A binder for this site on the 4-fold beta flower protein from Clostridia must recognize a largely nonpolar surface with no charged side chains to pair with. Most of the site is a loop rich in isoleucine and proline, accompanied by the amino terminus and a few strand residues. Outcomes here are judged from predictions instead of binding measurements, and the structures are likewise computed.

Target sequence: MVIYYNKRGKASVYFQNKHIFDLKGIPLAFVNNNAVYNLRGKHLGYFENGWIRDKYNRAVLYTDSYTGFGPVPPIHEIAPIPSIPAIPPIPPIPPIAPIPPVATSTWSTIDALEFFEQ

Starting minibinder, 68 residues: SDYEGMTIEELAEEIDRNPEKYPEKLQEEVRAVAAGRLVDGTPLTPEQREFFAEFARDFMAFIAAQRS

The binder meets the site through helices 2 and 3 and the loop preceding helix 2. Each variant is made from, and compared with, the best design so far, called the reference.

## Variant 1: p.Leu26Phe + p.Glu54Gln

Binder Leu26, in helix 2, rests against target Ile84, while Glu54, in helix 3, grazes target Gln16 and Asn17. Together, the substitutions are predicted to strengthen binding, and both enter the reference.

Phe26 spans target Ile81 and Ile84, and Gln54 keeps only a marginal contact with Gln16. Elsewhere, binder Tyr22 gains target Ile81 and binder Phe55 loses target Met1. A ring bridging two isoleucines is a plausible source of the gain, although neither substitution is tested alone.

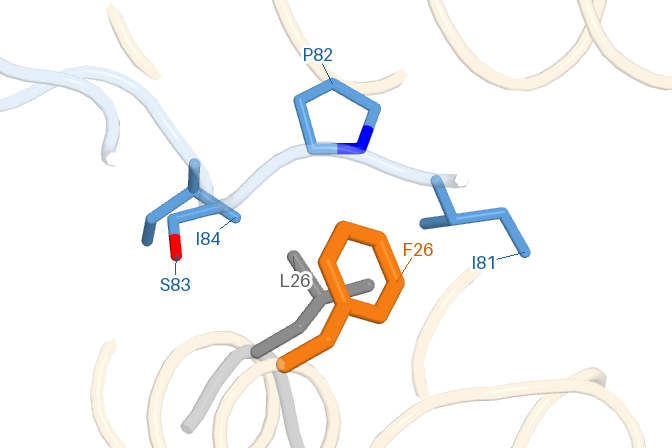
The p.Leu26Phe substitution, with the old side chain in gray, the new one in orange, and target Ile81, Pro82, Ser83 and Ile84 in blue. Each close-up shows one of several predicted models, with close polar atoms joined by dashes; the text goes by what most predictions agree on, which may be fewer bonds.

## Variant 2: p.Phe62His

In helix 3, binder Phe62 lies against target Met1 and Ile3. The histidine variant ranks higher and becomes the reference.

His62 retains Met1 but not Ile3, and binder Ile63 loses its contact with target Ile81. These losses do not explain the improvement. A smaller, more polar ring may suit a partly solvated position while still offering methionine a flat face.

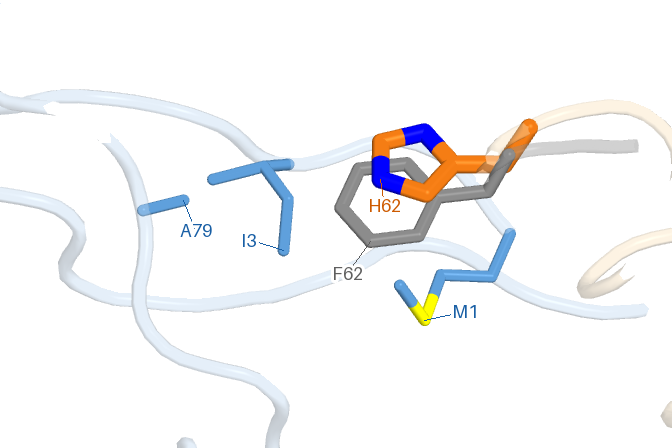
The p.Phe62His substitution beside target Met1, Ile3 and Ala79.

## Variant 3: p.His62Ile

Isoleucine replaces binder His62, whose ring contacts target Met1. The change is predicted to be strongly deleterious, so histidine stays.

No reliable binding arrangement emerges, leaving the new contacts unknown. A branched aliphatic side chain may be a poor substitute for a flat, polar ring at this spot.

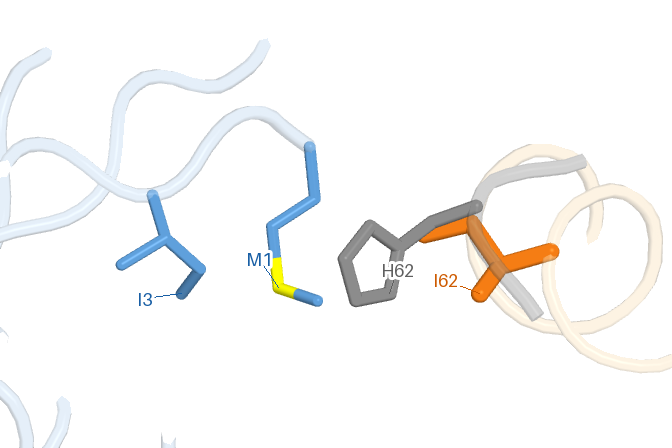
The p.His62Ile substitution with target Met1 and Ile3.

## Variant 4: p.Lys21Arg

Binder Lys21 sits in a loop and only brushes target Ile81. Arginine here is predicted to be beneficial and is carried forward.

Arg21 keeps the positive charge and is just as peripheral. Binder Ile63 regains target Ile81, while binder Tyr22 and Phe52 lose target Ile81 and Ile84, respectively. The contacts offer no clear explanation, and the effect may be indirect, perhaps through the conformation of the binder loop.

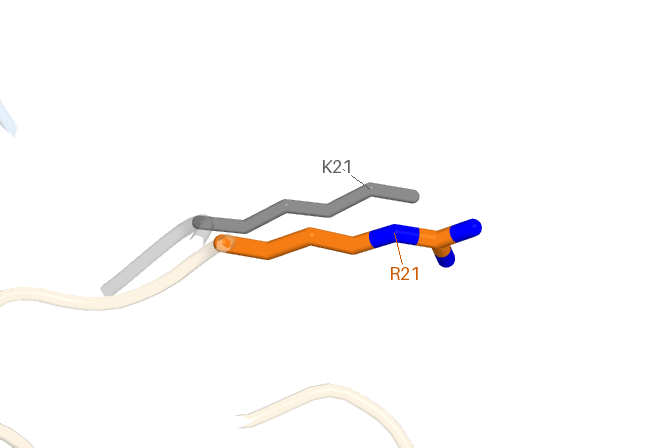
The p.Lys21Arg substitution, with no target residue near enough to be drawn.

## Variant 5: p.Phe26Trp

This substitution enlarges the binder ring that bridges target Ile81 and Ile84. The variant ranks far lower, and the reference keeps Phe26.

The complex cannot be modelled with confidence. The likely difficulty is size: a space that accepts leucine or phenylalanine may not hold an indole without displacing the target loop.

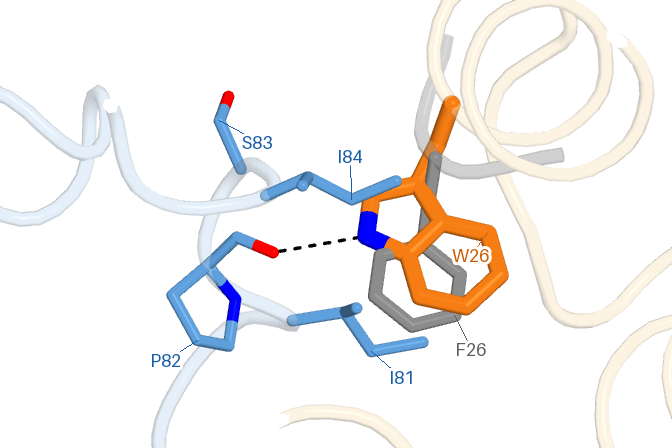
The p.Phe26Trp substitution alongside target Ile81, Pro82, Ser83 and Ile84.

## Variant 6: p.Phe51Trp + p.Gln66Ala

Both positions lie in binder helix 3, where Phe51 packs against target Pro85, Ile87 and Pro88, and Gln66 now only skims target Ile78 and Ala79. The pair is predicted to weaken binding and is not retained.

Trp51 keeps the old partners, adds target Asn17 and Phe21, and hydrogen-bonds to the Pro85 backbone. Ala66 makes no persistent contact. Binder Tyr22 and Phe52 regain target Ile81 and Ile84, respectively, binder Lys25 hydrogen-bonds to target Ser83, and binder Ile63 loses Ile81. A broader interface is therefore not necessarily a better one. The cost could come from accommodating the indole, from removing the glutamine, or from both.

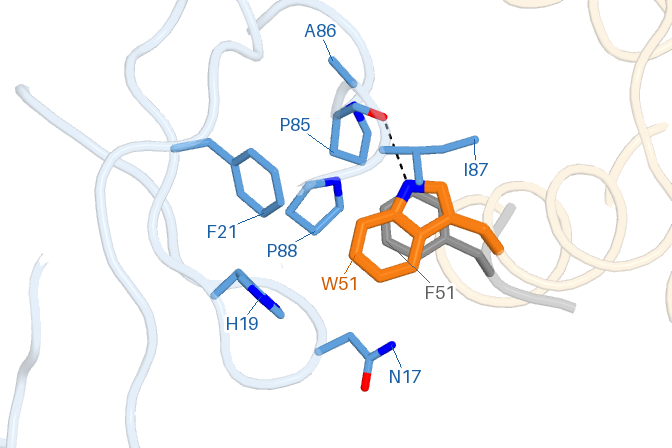
The p.Phe51Trp substitution among target Asn17, His19, Phe21 and Pro85 through Pro88.

## Variant 7: p.His62Phe

Binder His62, in contact with target Met1, reverts to its starting identity, now with Arg21 present. The reversion ranks lower, and His62 remains.

Phe62 touches Met1 and recovers target Ile3. This agrees with variant 2 and suggests that the polarity or smaller size of histidine is worth more here than added nonpolar contact.

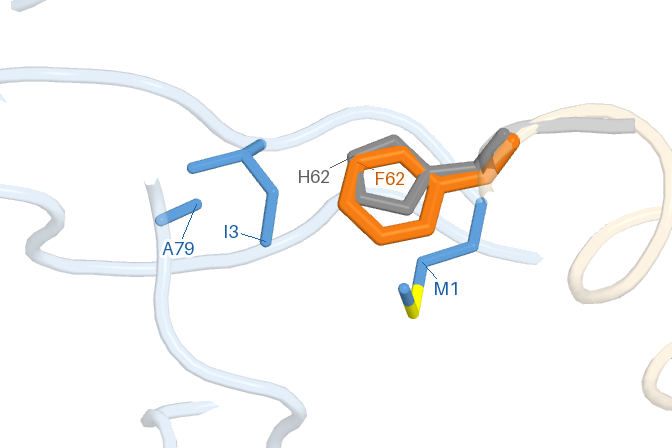
The p.His62Phe substitution near target Met1, Ile3 and Ala79.

## Variant 8: p.Glu29Gln

From helix 2, binder Glu29 lies against target Ser83 and Ile84, hydrogen-bonding to Ser83 and to the Ile84 backbone. Exchanging its carboxylate for an amide is predicted to weaken binding greatly, and the reference is unchanged.

Gln29 preserves the packing and the backbone hydrogen bond but loses the bond to Ser83. Binder Phe52 also gains target Ile84, while binder Ile63 loses target Ile81. Because the two side chains are nearly the same shape, the result points to chemistry: both oxygens of the charged carboxylate accept hydrogen bonds, whereas the amide replaces one with a donor.

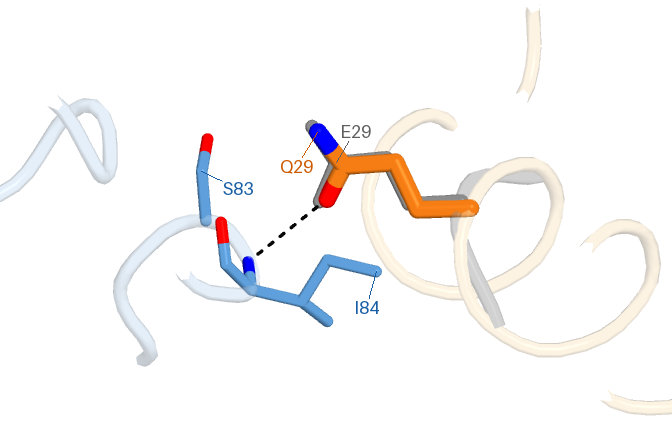
The p.Glu29Gln substitution facing target Ser83 and Ile84.

## Variant 9: p.Glu29His + p.Phe51Trp

Binder Glu29 supplies the hydrogen bonds to target Ser83 and Ile84, and binder Phe51 covers target Pro85, Ile87 and Pro88. With both replaced, the design ranks far lower and is set aside.

Its placement on the target is uncertain. Histidine probably cannot reproduce the reach and bonding of the carboxylate, but Trp51 also appears in an earlier lower-ranking variant, and the two effects cannot be separated.

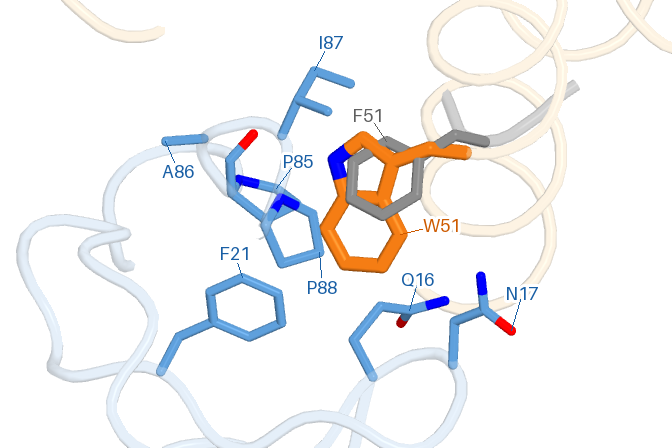
The p.Phe51Trp substitution, with the variant overlaid on the reference pose, near target Gln16, Asn17, Phe21 and Pro85 through Pro88.

## Variant 10: p.Pro23Asp

Pro23, in the binder loop before helix 2, sits against target Ile81. Aspartate is predicted to be highly deleterious, so proline is kept.

There is no dependable model of the new interface. The substitution would bring a charge up to a nonpolar side chain and release the backbone constraint of proline, and either change could account for the result.

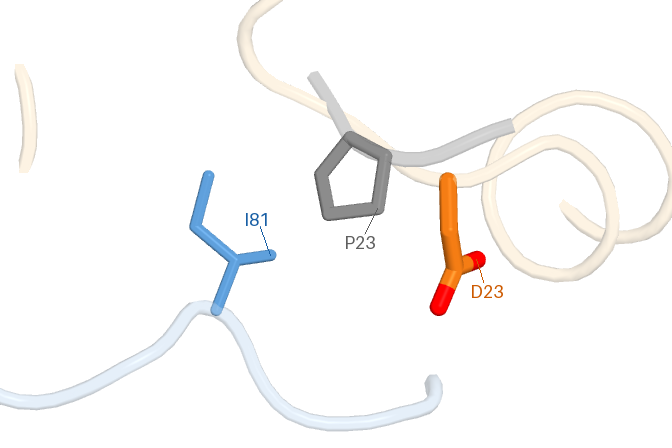
The p.Pro23Asp substitution beside target Ile81, with the variant superimposed on the reference pose.

## Variant 11: p.Phe52Val

In the reference, Phe52 of binder helix 3 contacts target Ile87. The valine variant ranks much lower and is discarded.

The prediction does not settle on a bound arrangement. Valine may be too short to reach Ile87, and its branching near the backbone is less favorable in a helix, so the binder's own structure could also suffer.

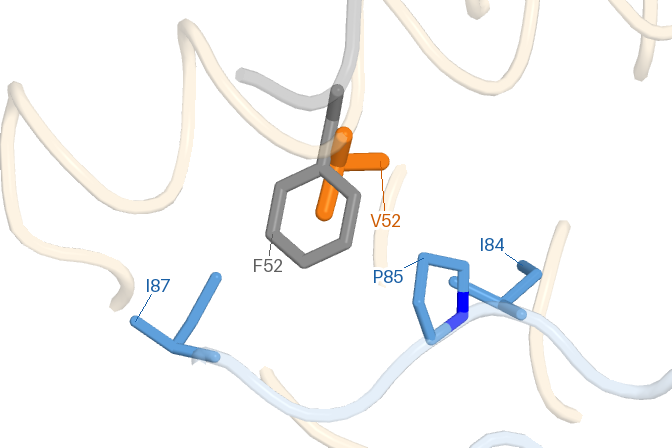
The p.Phe52Val substitution with target Ile84, Pro85 and Ile87.

## Variant 12: p.Glu29Gln + p.Ala56Glu

Binder Glu29 bonds to target Ser83 and the Ile84 backbone, whereas Ala56, in helix 3, has no lasting contact with the target. This combination is predicted to weaken binding severely, and neither substitution is adopted.

No contacts can be assigned reliably. Since p.Glu29Gln alone carries a large penalty, it may be sufficient explanation. A carboxylate at position 56 does not rescue it, and its separate effect is unknown.

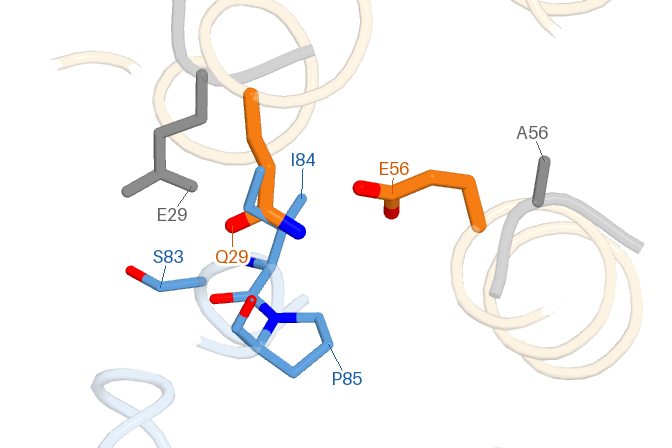
The p.Glu29Gln + p.Ala56Glu variant placed on the reference pose, with target Ser83, Ile84 and Pro85.

## Variant 13: p.Gln48Lys

Gln48, early in binder helix 3, leans on target Ile87. Lysine ranks lower, leaving glutamine in place.

Lys48 still contacts Ile87. Binder Tyr22 picks up target Ile81 as binder Ile63 loses it, and binder Phe52 regains target Ile84. These shifts do not clearly account for the decline, though a neutral amide may be easier to place beside isoleucine than a positive charge.

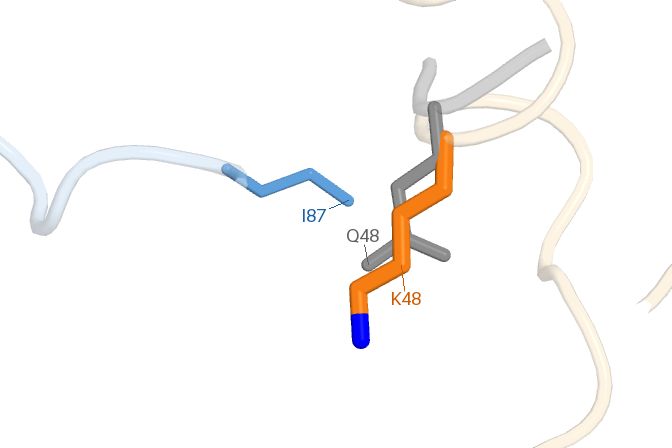
The p.Gln48Lys substitution next to target Ile87.

## Variant 14: p.Phe59Tyr

This substitution adds a hydroxyl to binder Phe59, the helix 3 residue that touches both target Met1 and Ile81. It is predicted to be strongly deleterious, and Phe59 is retained.

The variant has no well-defined position on the target. If the ring tip is enclosed by nonpolar groups, a hydroxyl would crowd them or lose its water without finding a hydrogen-bond partner.

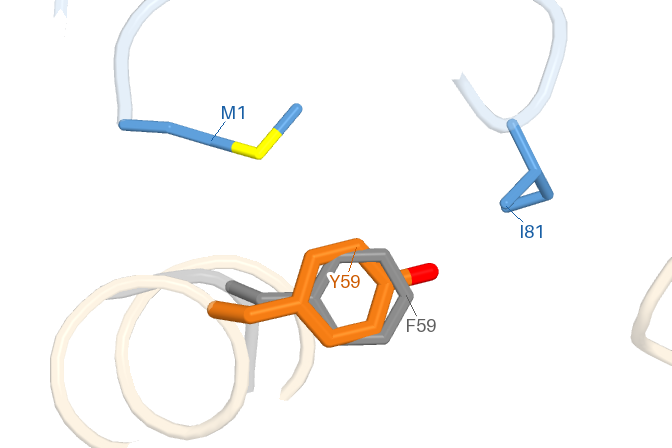
The p.Phe59Tyr substitution with target Met1 and Ile81.

## Variant 15: p.Phe51Gln + p.Gln54Gly

Binder Phe51 lies over target Pro85, Ile87 and Pro88, and binder Gln54 makes only glancing contact with target Gln16. The double substitution ranks far lower and is not carried forward.

The modelled complex is too uncertain to interpret. Glutamine removes an aromatic face of the kind that stacks well on proline, while glycine tends to destabilize helices. Either or both may contribute.

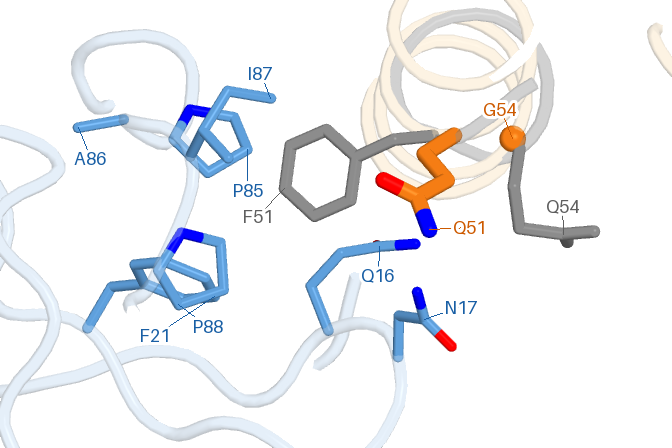
The p.Phe51Gln + p.Gln54Gly variant aligned to the reference pose, with target Gln16, Asn17, Phe21 and Pro85 through Pro88.

## Variant 16: p.Phe26Tyr

Tyrosine takes the place of binder Phe26, which contacts target Ile81 and Ile84. The substitution is predicted to weaken binding sharply, so the reference stands.

No trustworthy bound structure is obtained. Taken with the leucine and tryptophan results, this suggests a snug nonpolar space that phenylalanine fills, with little tolerance for extra bulk or a polar group.

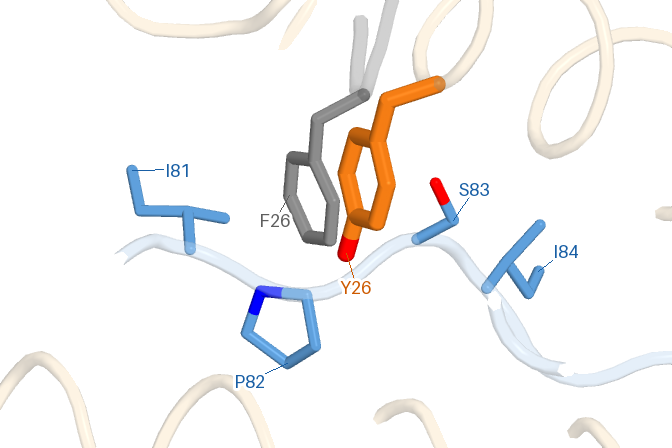
The p.Phe26Tyr substitution beside target Ile81, Pro82, Ser83 and Ile84.

## The resulting design and what the target favors

The best design overall is variant 4, which carries p.Lys21Arg + p.Leu26Phe + p.Glu54Gln + p.Phe62His. It ranks far higher than the starting binder, and its interface is predicted with confidence.

Final sequence: SDYEGMTIEELAEEIDRNPERYPEKFQEEVRAVAAGRLVDGTPLTPEQREFFAQFARDFMAHIAAQRS

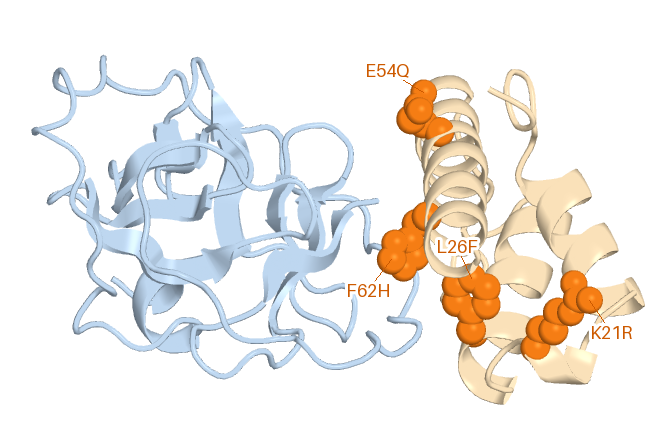
The whole final complex, with the target in pale blue, the binder in pale orange, and side chains that differ from the start as orange spheres.

The predictions favor a binder that follows the target's isoleucine and proline loop with closely fitted nonpolar side chains. Binder Pro23, Phe26, Phe59 and Ile63 gather around target Ile81, with Phe26 also reaching Ile84 and Phe59 reaching Met1. Binder Gln48, Phe51 and Phe52 meet target Ile87, and Phe51 also covers Pro85 and Pro88. Among the residues tried, phenylalanine is preferred at binder positions 26, 52 and 59, and apparently at 51, which changes only in paired substitutions. Proline is preferred at 23 and neutral glutamine at 48.

The main polar preference is a carboxylate at binder position 29, bonding to both target Ser83 and the Ile84 backbone. Beside target Met1, the small polar ring of binder His62 is favored over phenylalanine and especially isoleucine, while arginine is favored over lysine at 21 for no evident structural reason. Binder Phe55 contacts target Gln16, Ile84 and Pro85, and binder Asp58 hydrogen-bonds to Gln16, but neither position is varied.

The predictions argue against hydroxyl groups at binder positions 26 and 59, a larger ring at 26, a short branched residue at 52, aspartate at 23, lysine at 48, and a neutral replacement for Glu29. At this site they appear to favor matching shape and polarity over simply adding contacts.